The binder covers a patch of helices and adjoining loops on methylated-DNA--protein-cysteine methyltransferase, a DNA repair protein, here from the Patescibacteria group. All structures and binding changes below are computed predictions, not observations.

Target sequence: MPRKNKEETRVGFRQLVEEAVRQIPKGQTRSYKEVATMVGCPKGARAVARIMANNYDLSVPCHRVIKSDGRLGGYNRGGERKKREILLAEGWVPGN

Starting nanobody: QVQLQESGGGLVQPGGSLRLSCAASGRIFSNHASSWFRQAPGKEREFVAVAIRLTGSTFYADSVQGRFTVSRDDAKNTVYLQMNSLKPEDTAVYYCAIIEGDDGDDPEEYWGQGTQVTVSS

Backbone model:
């Protein structure tokens, strides 16, 4: 019988989202909705955004996840300005 | 309530193959991810592979890419993990998980009890 608690219930989804984000190449972005769709939970964009906002693992490139309208959104290590700086350094072309 | 049962684990030599199965019972939403995770002794549980029910998409951890294949049999409500070219580093307890949620705020997760895979000469 599966054991369930709050941390274990969410660990699978969190890791799945993190892995999907790791697969975004340098110079590219995906929207929060696109990531949610990649992991089979297409209505889960808010849950993806919450995971990204709380991410301090440097191996997960959360700066590559942006809003579906092309706006960058926040970034927990320096805000939108820092996020844009990192993306441009990676070869990102705005509007892409 | 969804219940998951893994099978197919065992002892295998390096370079060998195993096929894991995970049979699901109970009600599962059409939008779900059928996933495999693993946990080696003294290490954190890590993602291995996922099959996305609705789209048929699959993706894998870098450490297993090209060696492992996840697949689903919808008629049997079963997900498989074909593991080829096994290495001692693949030794772990392998867990099946179903991750689902149509309303999108906090997806539900269901876990199996795990099956041991040991790769040793």
């Amino acid at each position: 019988m599966p054991r369930k608690n709050k941390e274990e219930t969410r660990v699978g989804f969190r890791q799945l989202v993190e892995e999907a984000v790791r697969q975004i190449p340098k110079g590219q972005t995906r929207s929060y909705k696109e990531v949610a769709t990649m992991v089979g939970c297409p209505k889960g964009a808010r849950a993806v955004a919450r995971i990204m906002a709380n991410n301090y693992d440097l191996s997960v490139p959360c700066h590559r996840v942006i809003k579906s309208d092309g706006r960058l959104g926040g970034y927990n290590r320096g805000g939108e300005r820092k996020k844009r700086e990192i993306l441009l350094a990676e070869g990102w072309v705005p509007g892409n | 309530q969804v219940q998951l049962q893994e099978s197919g684990g065992g002892l295998v030599q390096p370079g060998g193959s195993l096929r894991l199965s995970c049979a699901a019972s109970g009600r599962i939403f059409s939008n779900h991810a059928s996933s495999w995770f693993r946990q080696a002794p003294g290490k954190e549980r890590e993602f291995v592979a996922v099959a996305i029910r609705l789209t048929g998409s699959t993706f894998y951890a870098d450490s297993v890419q090209g060696r492992f294949t996840v697949s689903r049999d919808d008629a049997k409500n079963t997900v498989y993990l074909q593991m080829n070219s096994l290495k001692p580093e693949d030794t772990a307890v392998y867990y099946c998980a179903i991750i689902e949620g149509d309303d999108g705020d906090d997806p539900e997760e269901y876990w199996g009890q795990g099956t041991q895979v040991t790769v040793s000469s």

Numbering runs sequentially along each chain, without an antibody numbering scheme. Mutations are always in the binder, and each round is compared with the current lead, initially the starting nanobody.

## Round 1: F59Y/I99L

In CDR2, F59 rests against target L16, E19, A20 and Q23; in CDR3, I99 covers target G12 and F13. Does F59Y/I99L leave binding intact? No, predicted binding is severely impaired. No reliable pose emerges, so the added hydroxyl and the shifted branch point both remain suspects.

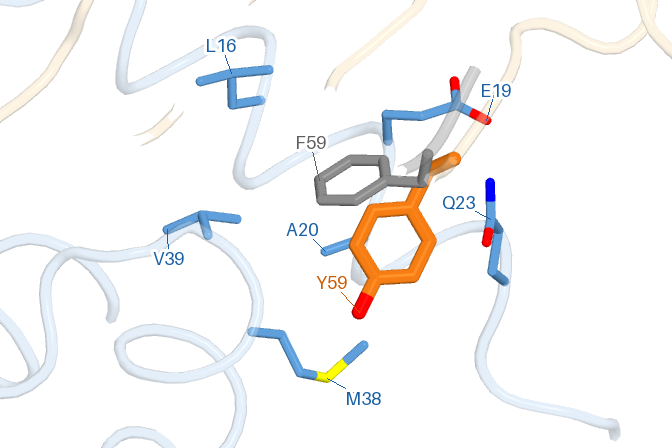
F59Y beside target L16, E19, A20 and Q23, with the old side chain gray, the new one orange and target residues blue. Here and below, any dashes link polar atoms that lie close in one sampled model; the discussion ignores those that don't recur across predictions.

## Round 2: G101V/D105G

In CDR3, G101 has no lasting target contact, while D105 forms a salt bridge and backbone hydrogen bond with target R50. Would switching to G101V/D105G improve our hit? Yes, it is a predicted improvement and becomes the current lead.

V101 meets target F13, C41, K43 and G44, and binder D103 gains a salt bridge to K43. Binder N31 reaches target P42, and P107 trades target C41 for A47. Better coverage of this target loop probably outweighs losing the R50 bridges from both D105 and D106.

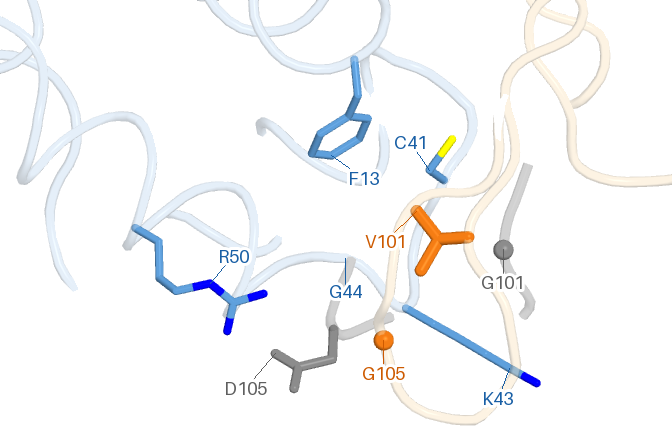
G101V/D105G with target F13, C41, K43, G44 and R50.

## Round 3: D103Y/E109D

D103 pairs with target K43. E109, also in CDR3, touches target R10 and hydrogen-bonds to the G12 and F13 backbone. Is D103Y/E109D likely to hurt the interaction? Yes, the predicted damage is large.

Y103 only grazes K43, and binder F47 loses its backbone hydrogen bond to target Q15. D109 keeps its contacts and adds a bond to target V11, so the contacts explain the loss only partly.

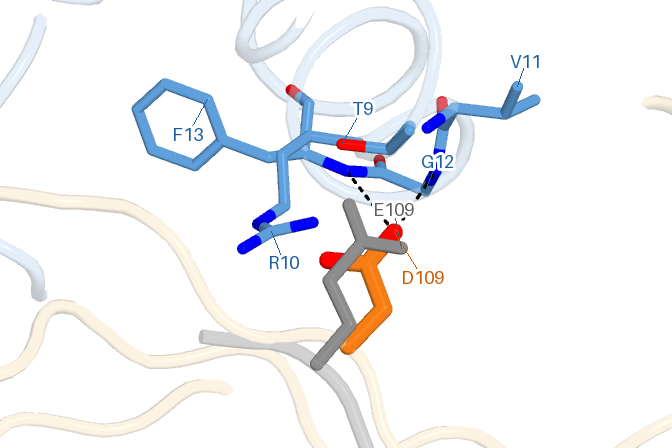
E109D with target R10, V11, G12 and F13.

## Round 4: S35K/V101K

S35 in CDR1 brushes target L16, and V101 lies against target F13, C41, K43 and G44. Does S35K/V101K improve recognition? No, predicted recognition worsens sharply, with no dependable pose. Lysines may be unwelcome beside greasy L16 and positive K43.

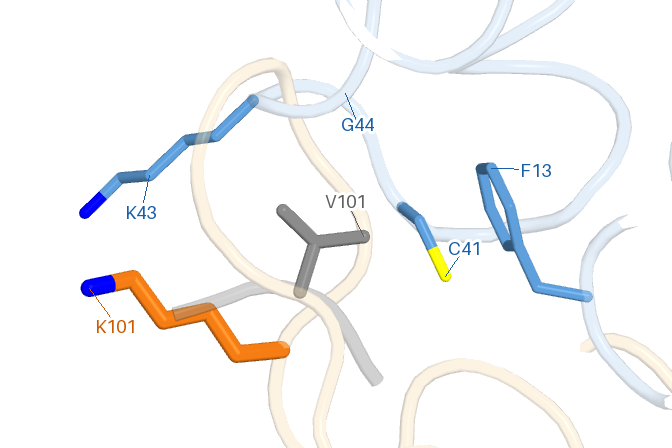
V101K laid onto the earlier design's pose, near target F13, C41, K43 and G44.

## Round 5: I52M/L54F

In CDR2, I52 touches target V39 and L54 touches target P42. Does binding survive I52M/L54F? Not fully: it is predicted to weaken.

M52 shifts to target M38 and G40, F54 finds no stable partner, and binder V101 and D103 lose target K43. A restored bridge from binder D106 to target R50 apparently cannot offset the loosened grip on the loop.

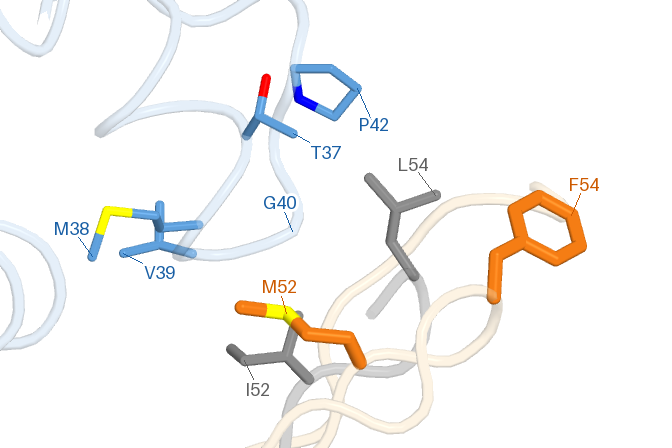
I52M/L54F with target M38, V39, G40 and P42.

## Round 6: I99G/G105E

I99 sits against target G12, F13 and L16, while G105 skims target K43, G44 and A47. Would I99G/G105E make a better lead? No, it is a major predicted setback, and the model cannot place it reliably. Glycine probably leaves a hydrophobic gap, though the glutamate may contribute.

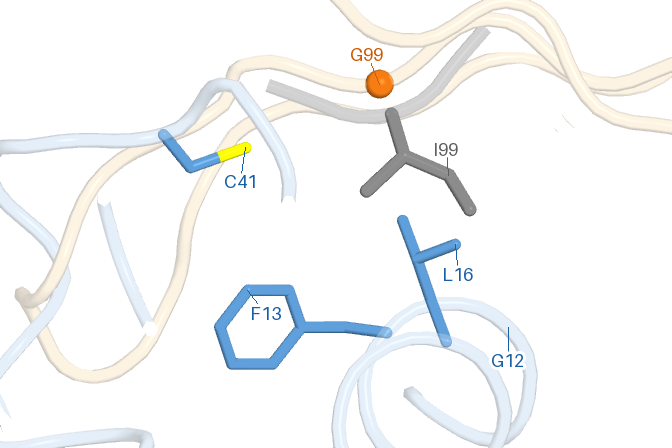
I99G laid onto the earlier design's pose, near target G12, F13 and L16.

## Round 7: D103Y/P107E

D103 bridges to target K43. P107 in CDR3 contacts target R10, F13 and A47, with a backbone hydrogen bond to R10. Should we expect D103Y/P107E to hurt? Yes, badly, by prediction, and no trustworthy pose remains. A charge beside F13 could be costly, but D103Y also featured in round 3's loss.

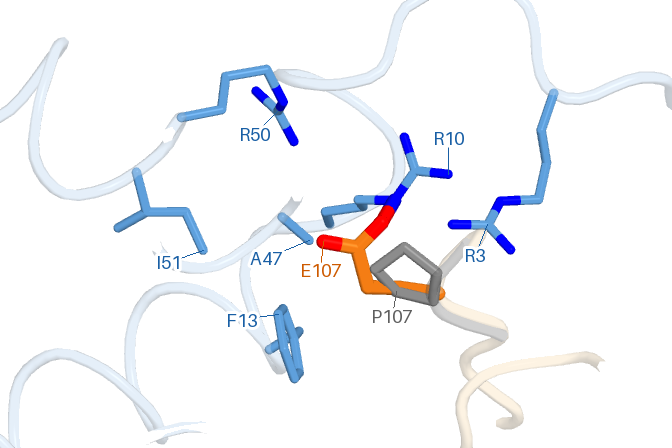
P107E with target R10, F13, A47 and R50.

## Round 8: F59G/P107L

F59 covers target L16, E19 and A20, and P107 meets target R10, F13 and A47. Is the target better recognized with F59G/P107L? No, computed recognition falls steeply and the pose is uncertain. Removing the aromatic ring may uncover the target helix, while leucine may crowd proline's spot.

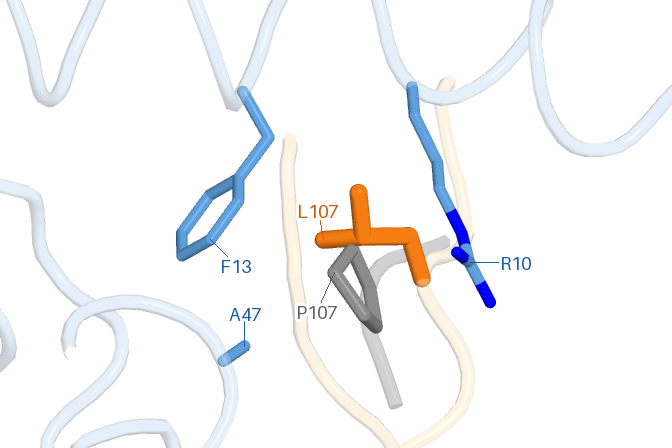
P107L with target R10, F13 and A47.

## Round 9: I99V/P107Y

I99 and P107 both touch target F13, with I99 also on G12 and L16 and P107 on R10 and A47. Does I99V/P107Y preserve binding? No, predicted binding is greatly impaired, without a credible pose. Shrinking one side chain and enlarging the other plausibly spoils the fit around F13.

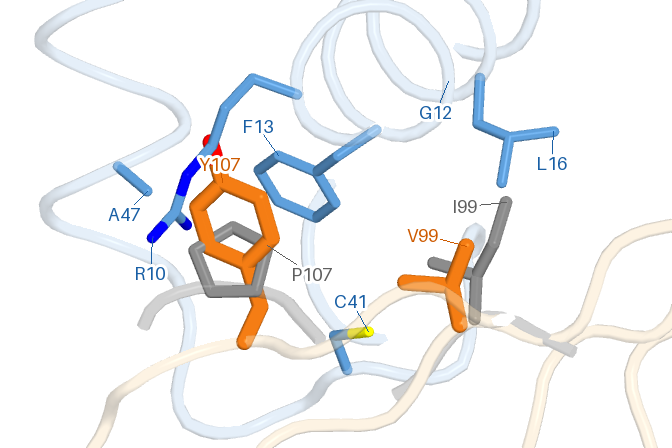
I99V/P107Y with target R10, G12, F13, L16 and A47.

## Round 10: I52R/I99K

I52 leans on target V39, and I99 on target G12, F13 and L16. Would our hit gain from I52R/I99K? No, the prediction is a large setback with no settled pose. Both mutations bring charge to nonpolar surfaces, which probably costs hydration without providing a partner.

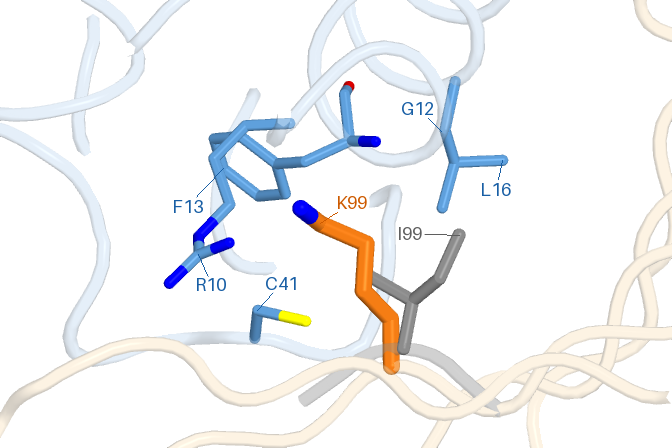
I99K laid onto the earlier design's pose, near target G12, F13 and L16.

## Round 11: D103N/D106S

D103 pairs with target K43, while its CDR3 neighbor D106 holds no persistent contact. Is D103N/D106S likely to do harm? No, the predicted interaction stays about the same, and the current lead is kept. N103 hydrogen-bonds to K43 and S106 remains unengaged, suggesting that neither charge is essential here.

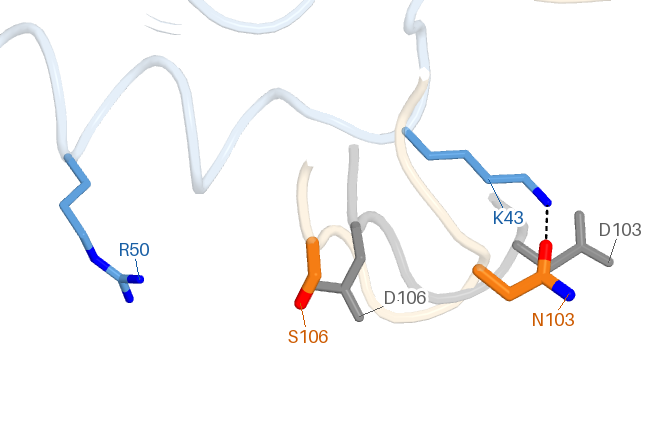
D103N/D106S with target K43 and R50.

## Round 12: D103H/P107V

D103 bridges to target K43, and P107 touches target R10, F13 and A47. Does D103H/P107V sharpen recognition? No, predicted recognition is essentially unaffected, so the lead stays.

H103 hydrogen-bonds to K43, and V107 retains R10 and F13, although binder I99 loses target L16 and V101 loses F13. Valine is probably compact enough to stand in for proline.

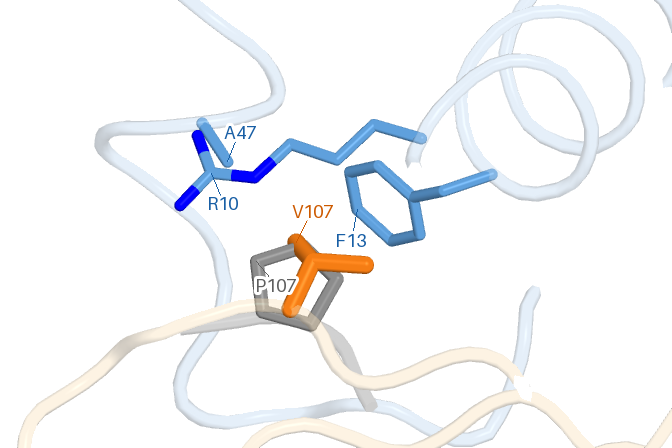
P107V with target R10, F13 and A47.

## Round 13: F59L/E109L

F59 lies on target L16, E19 and A20, and E109 hydrogen-bonds to the backbone of target G12 and F13. Does F59L/E109L leave binding unharmed? No, modelled binding drops heavily.

L59 merely brushes target Q23 and M38. L109 touches target T9, G12 and F13, but its side chain cannot accept hydrogen bonds from the exposed backbone NH groups at the helix's start. Binder F47 also loses its bond to target Q15. These losses probably add up.

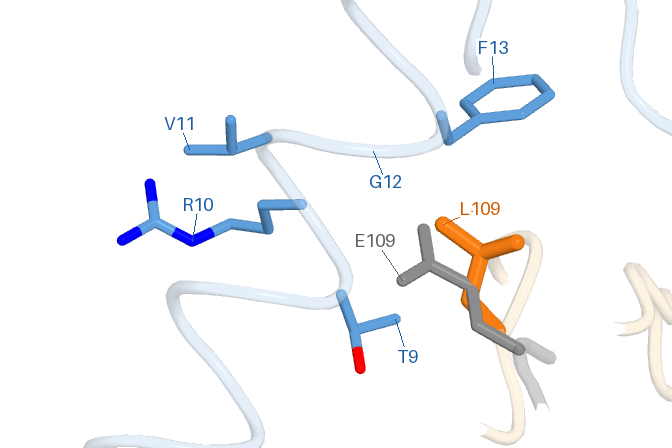
E109L with target T9, R10, G12 and F13.

## Round 14: F59Y/V101P

F59 contacts target L16, E19 and A20; V101 spans target F13, C41, K43 and G44. Would adopting F59Y/V101P be an advance? No, it is a substantial predicted setback. Y59 rests only on target Q23 and P101 only on C41, so reduced packing at both sites is the likely cause.

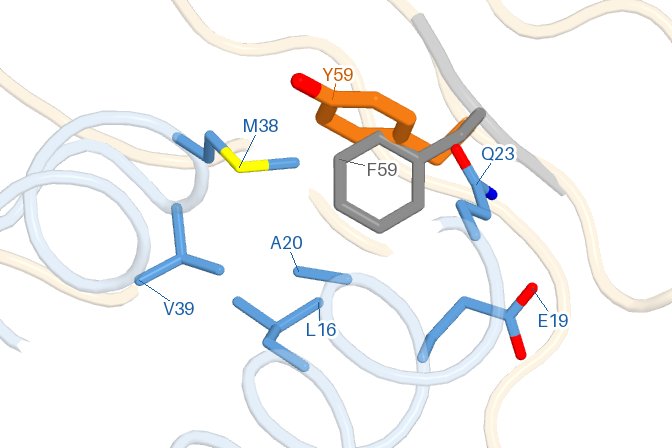
F59Y with target L16, E19, A20 and Q23.

## Round 15: F59H/I99W

F59 and I99 share target L16, with F59 also on E19 and A20 and I99 on G12 and F13. Might F59H/I99W hurt the interaction? Yes, the expected harm is severe, and no convincing pose is found. Histidine may be too polar or tryptophan too bulky for this patch.

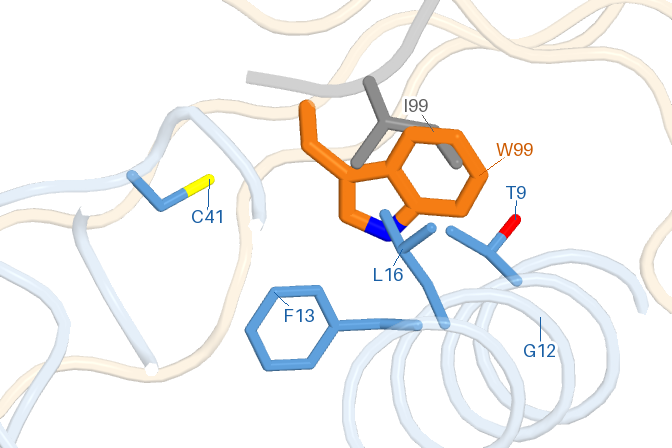
I99W with target G12, F13, L16 and C41.

## Round 16: N31G/D103E

N31 in CDR1 touches target P42, and D103 pairs with target K43. Does N31G/D103E confer better recognition? No, predicted recognition is about level, and the lead is unchanged. G31 skims target G40 and C41, and E103 only grazes K43, suggesting that both original contacts are dispensable.

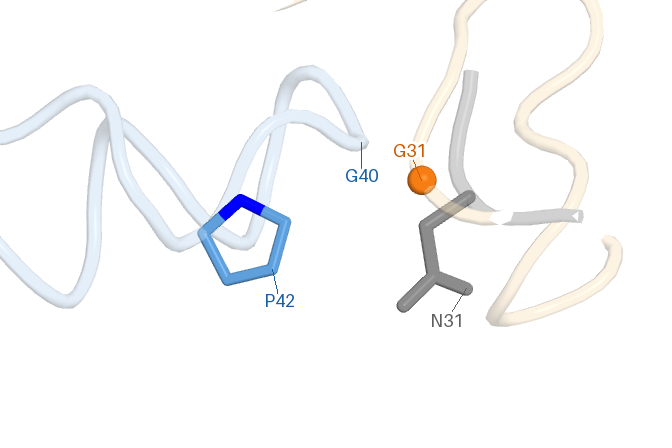
N31G with target G40 and P42.

## Round 17: I52L/L54F

I52 meets target V39, and L54 meets target P42. Does binding hold up under I52L/L54F? No, it is predicted to decline. L52 keeps V39 and binder D106 regains target R50, but F54 loses P42. The repeat of round 5's loss points toward L54F, though it is never tested alone.

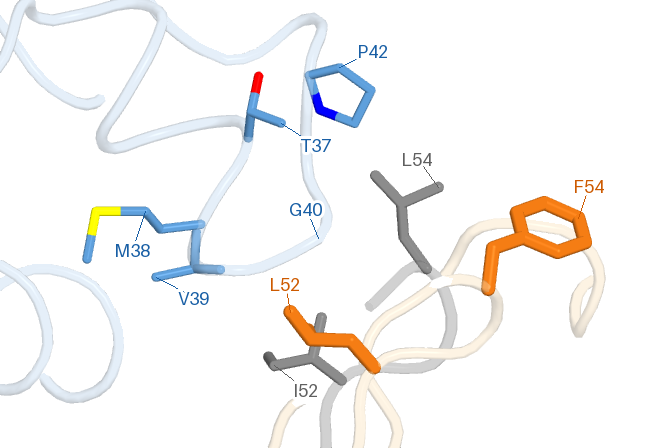
I52L/L54F with target V39, G40 and P42.

## Round 18: H32N/V101D

H32 in CDR1 lightly touches target G40, and V101 lies against target F13, C41, K43 and G44. Would swapping in H32N/V101D improve our hit? Yes, it is a predicted improvement and becomes the current lead.

N32 makes a backbone-to-backbone hydrogen bond with G40. D101 contacts target C41, P42 and K43 and hydrogen-bonds to the K43 backbone. Binder D106 regains target R50, P107 returns from target A47 to C41, and N31 releases P42. Hydrogen bonding to the loop probably helps, though neither mutation can be credited alone.

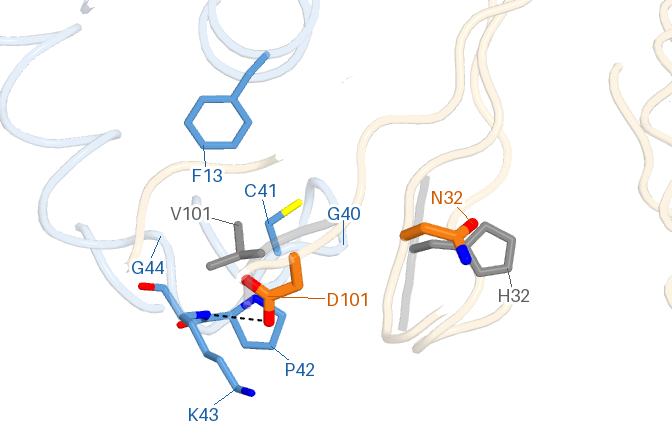
H32N/V101D with target G40, C41, P42 and K43.

## What this target wants

The best design carries H32N/G101D/D105G relative to the start. It has a confidently modelled interface and is predicted to bind far better.

Final nanobody: QVQLQESGGGLVQPGGSLRLSCAASGRIFSNNASSWFRQAPGKEREFVAVAIRLTGSTFYADSVQGRFTVSRDDAKNTVYLQMNSLKPEDTAVYYCAIIEDDDGGDPEEYWGQGTQVTVSS

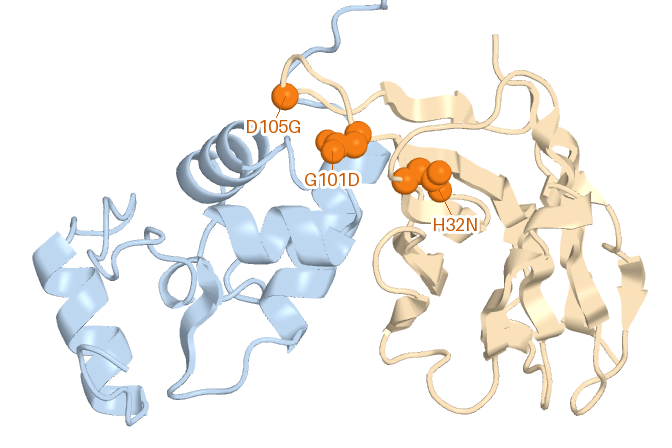
The whole final complex, with the target pale blue, the binder pale orange and side chains that differ from the start as orange spheres.

The predictions favor hydrophobic cover for the target helix bearing G12, F13 and L16, supplied by binder I99 and framework F37, F47 and W111, alongside CDR2's V50 and F59. Binder E109 caps that helix, and R45 and F47 make backbone hydrogen bonds to target Q15. Position 107 appears to suit compact proline or valine.

Along target V39 to K43, they favor aliphatic I52 and L54, together with the backbone-binding N32 and D101. Binder position 103 tolerates aspartate, asparagine, histidine or glutamate near target K43.

The predictions discourage replacing binder F59, I99 or E109, adding positive charge at 35, 52 or 101, and using proline at 101, phenylalanine at 54, tyrosine at 103, or larger side chains than valine at 107. Because every mutation comes paired with another, these preferences remain inferences.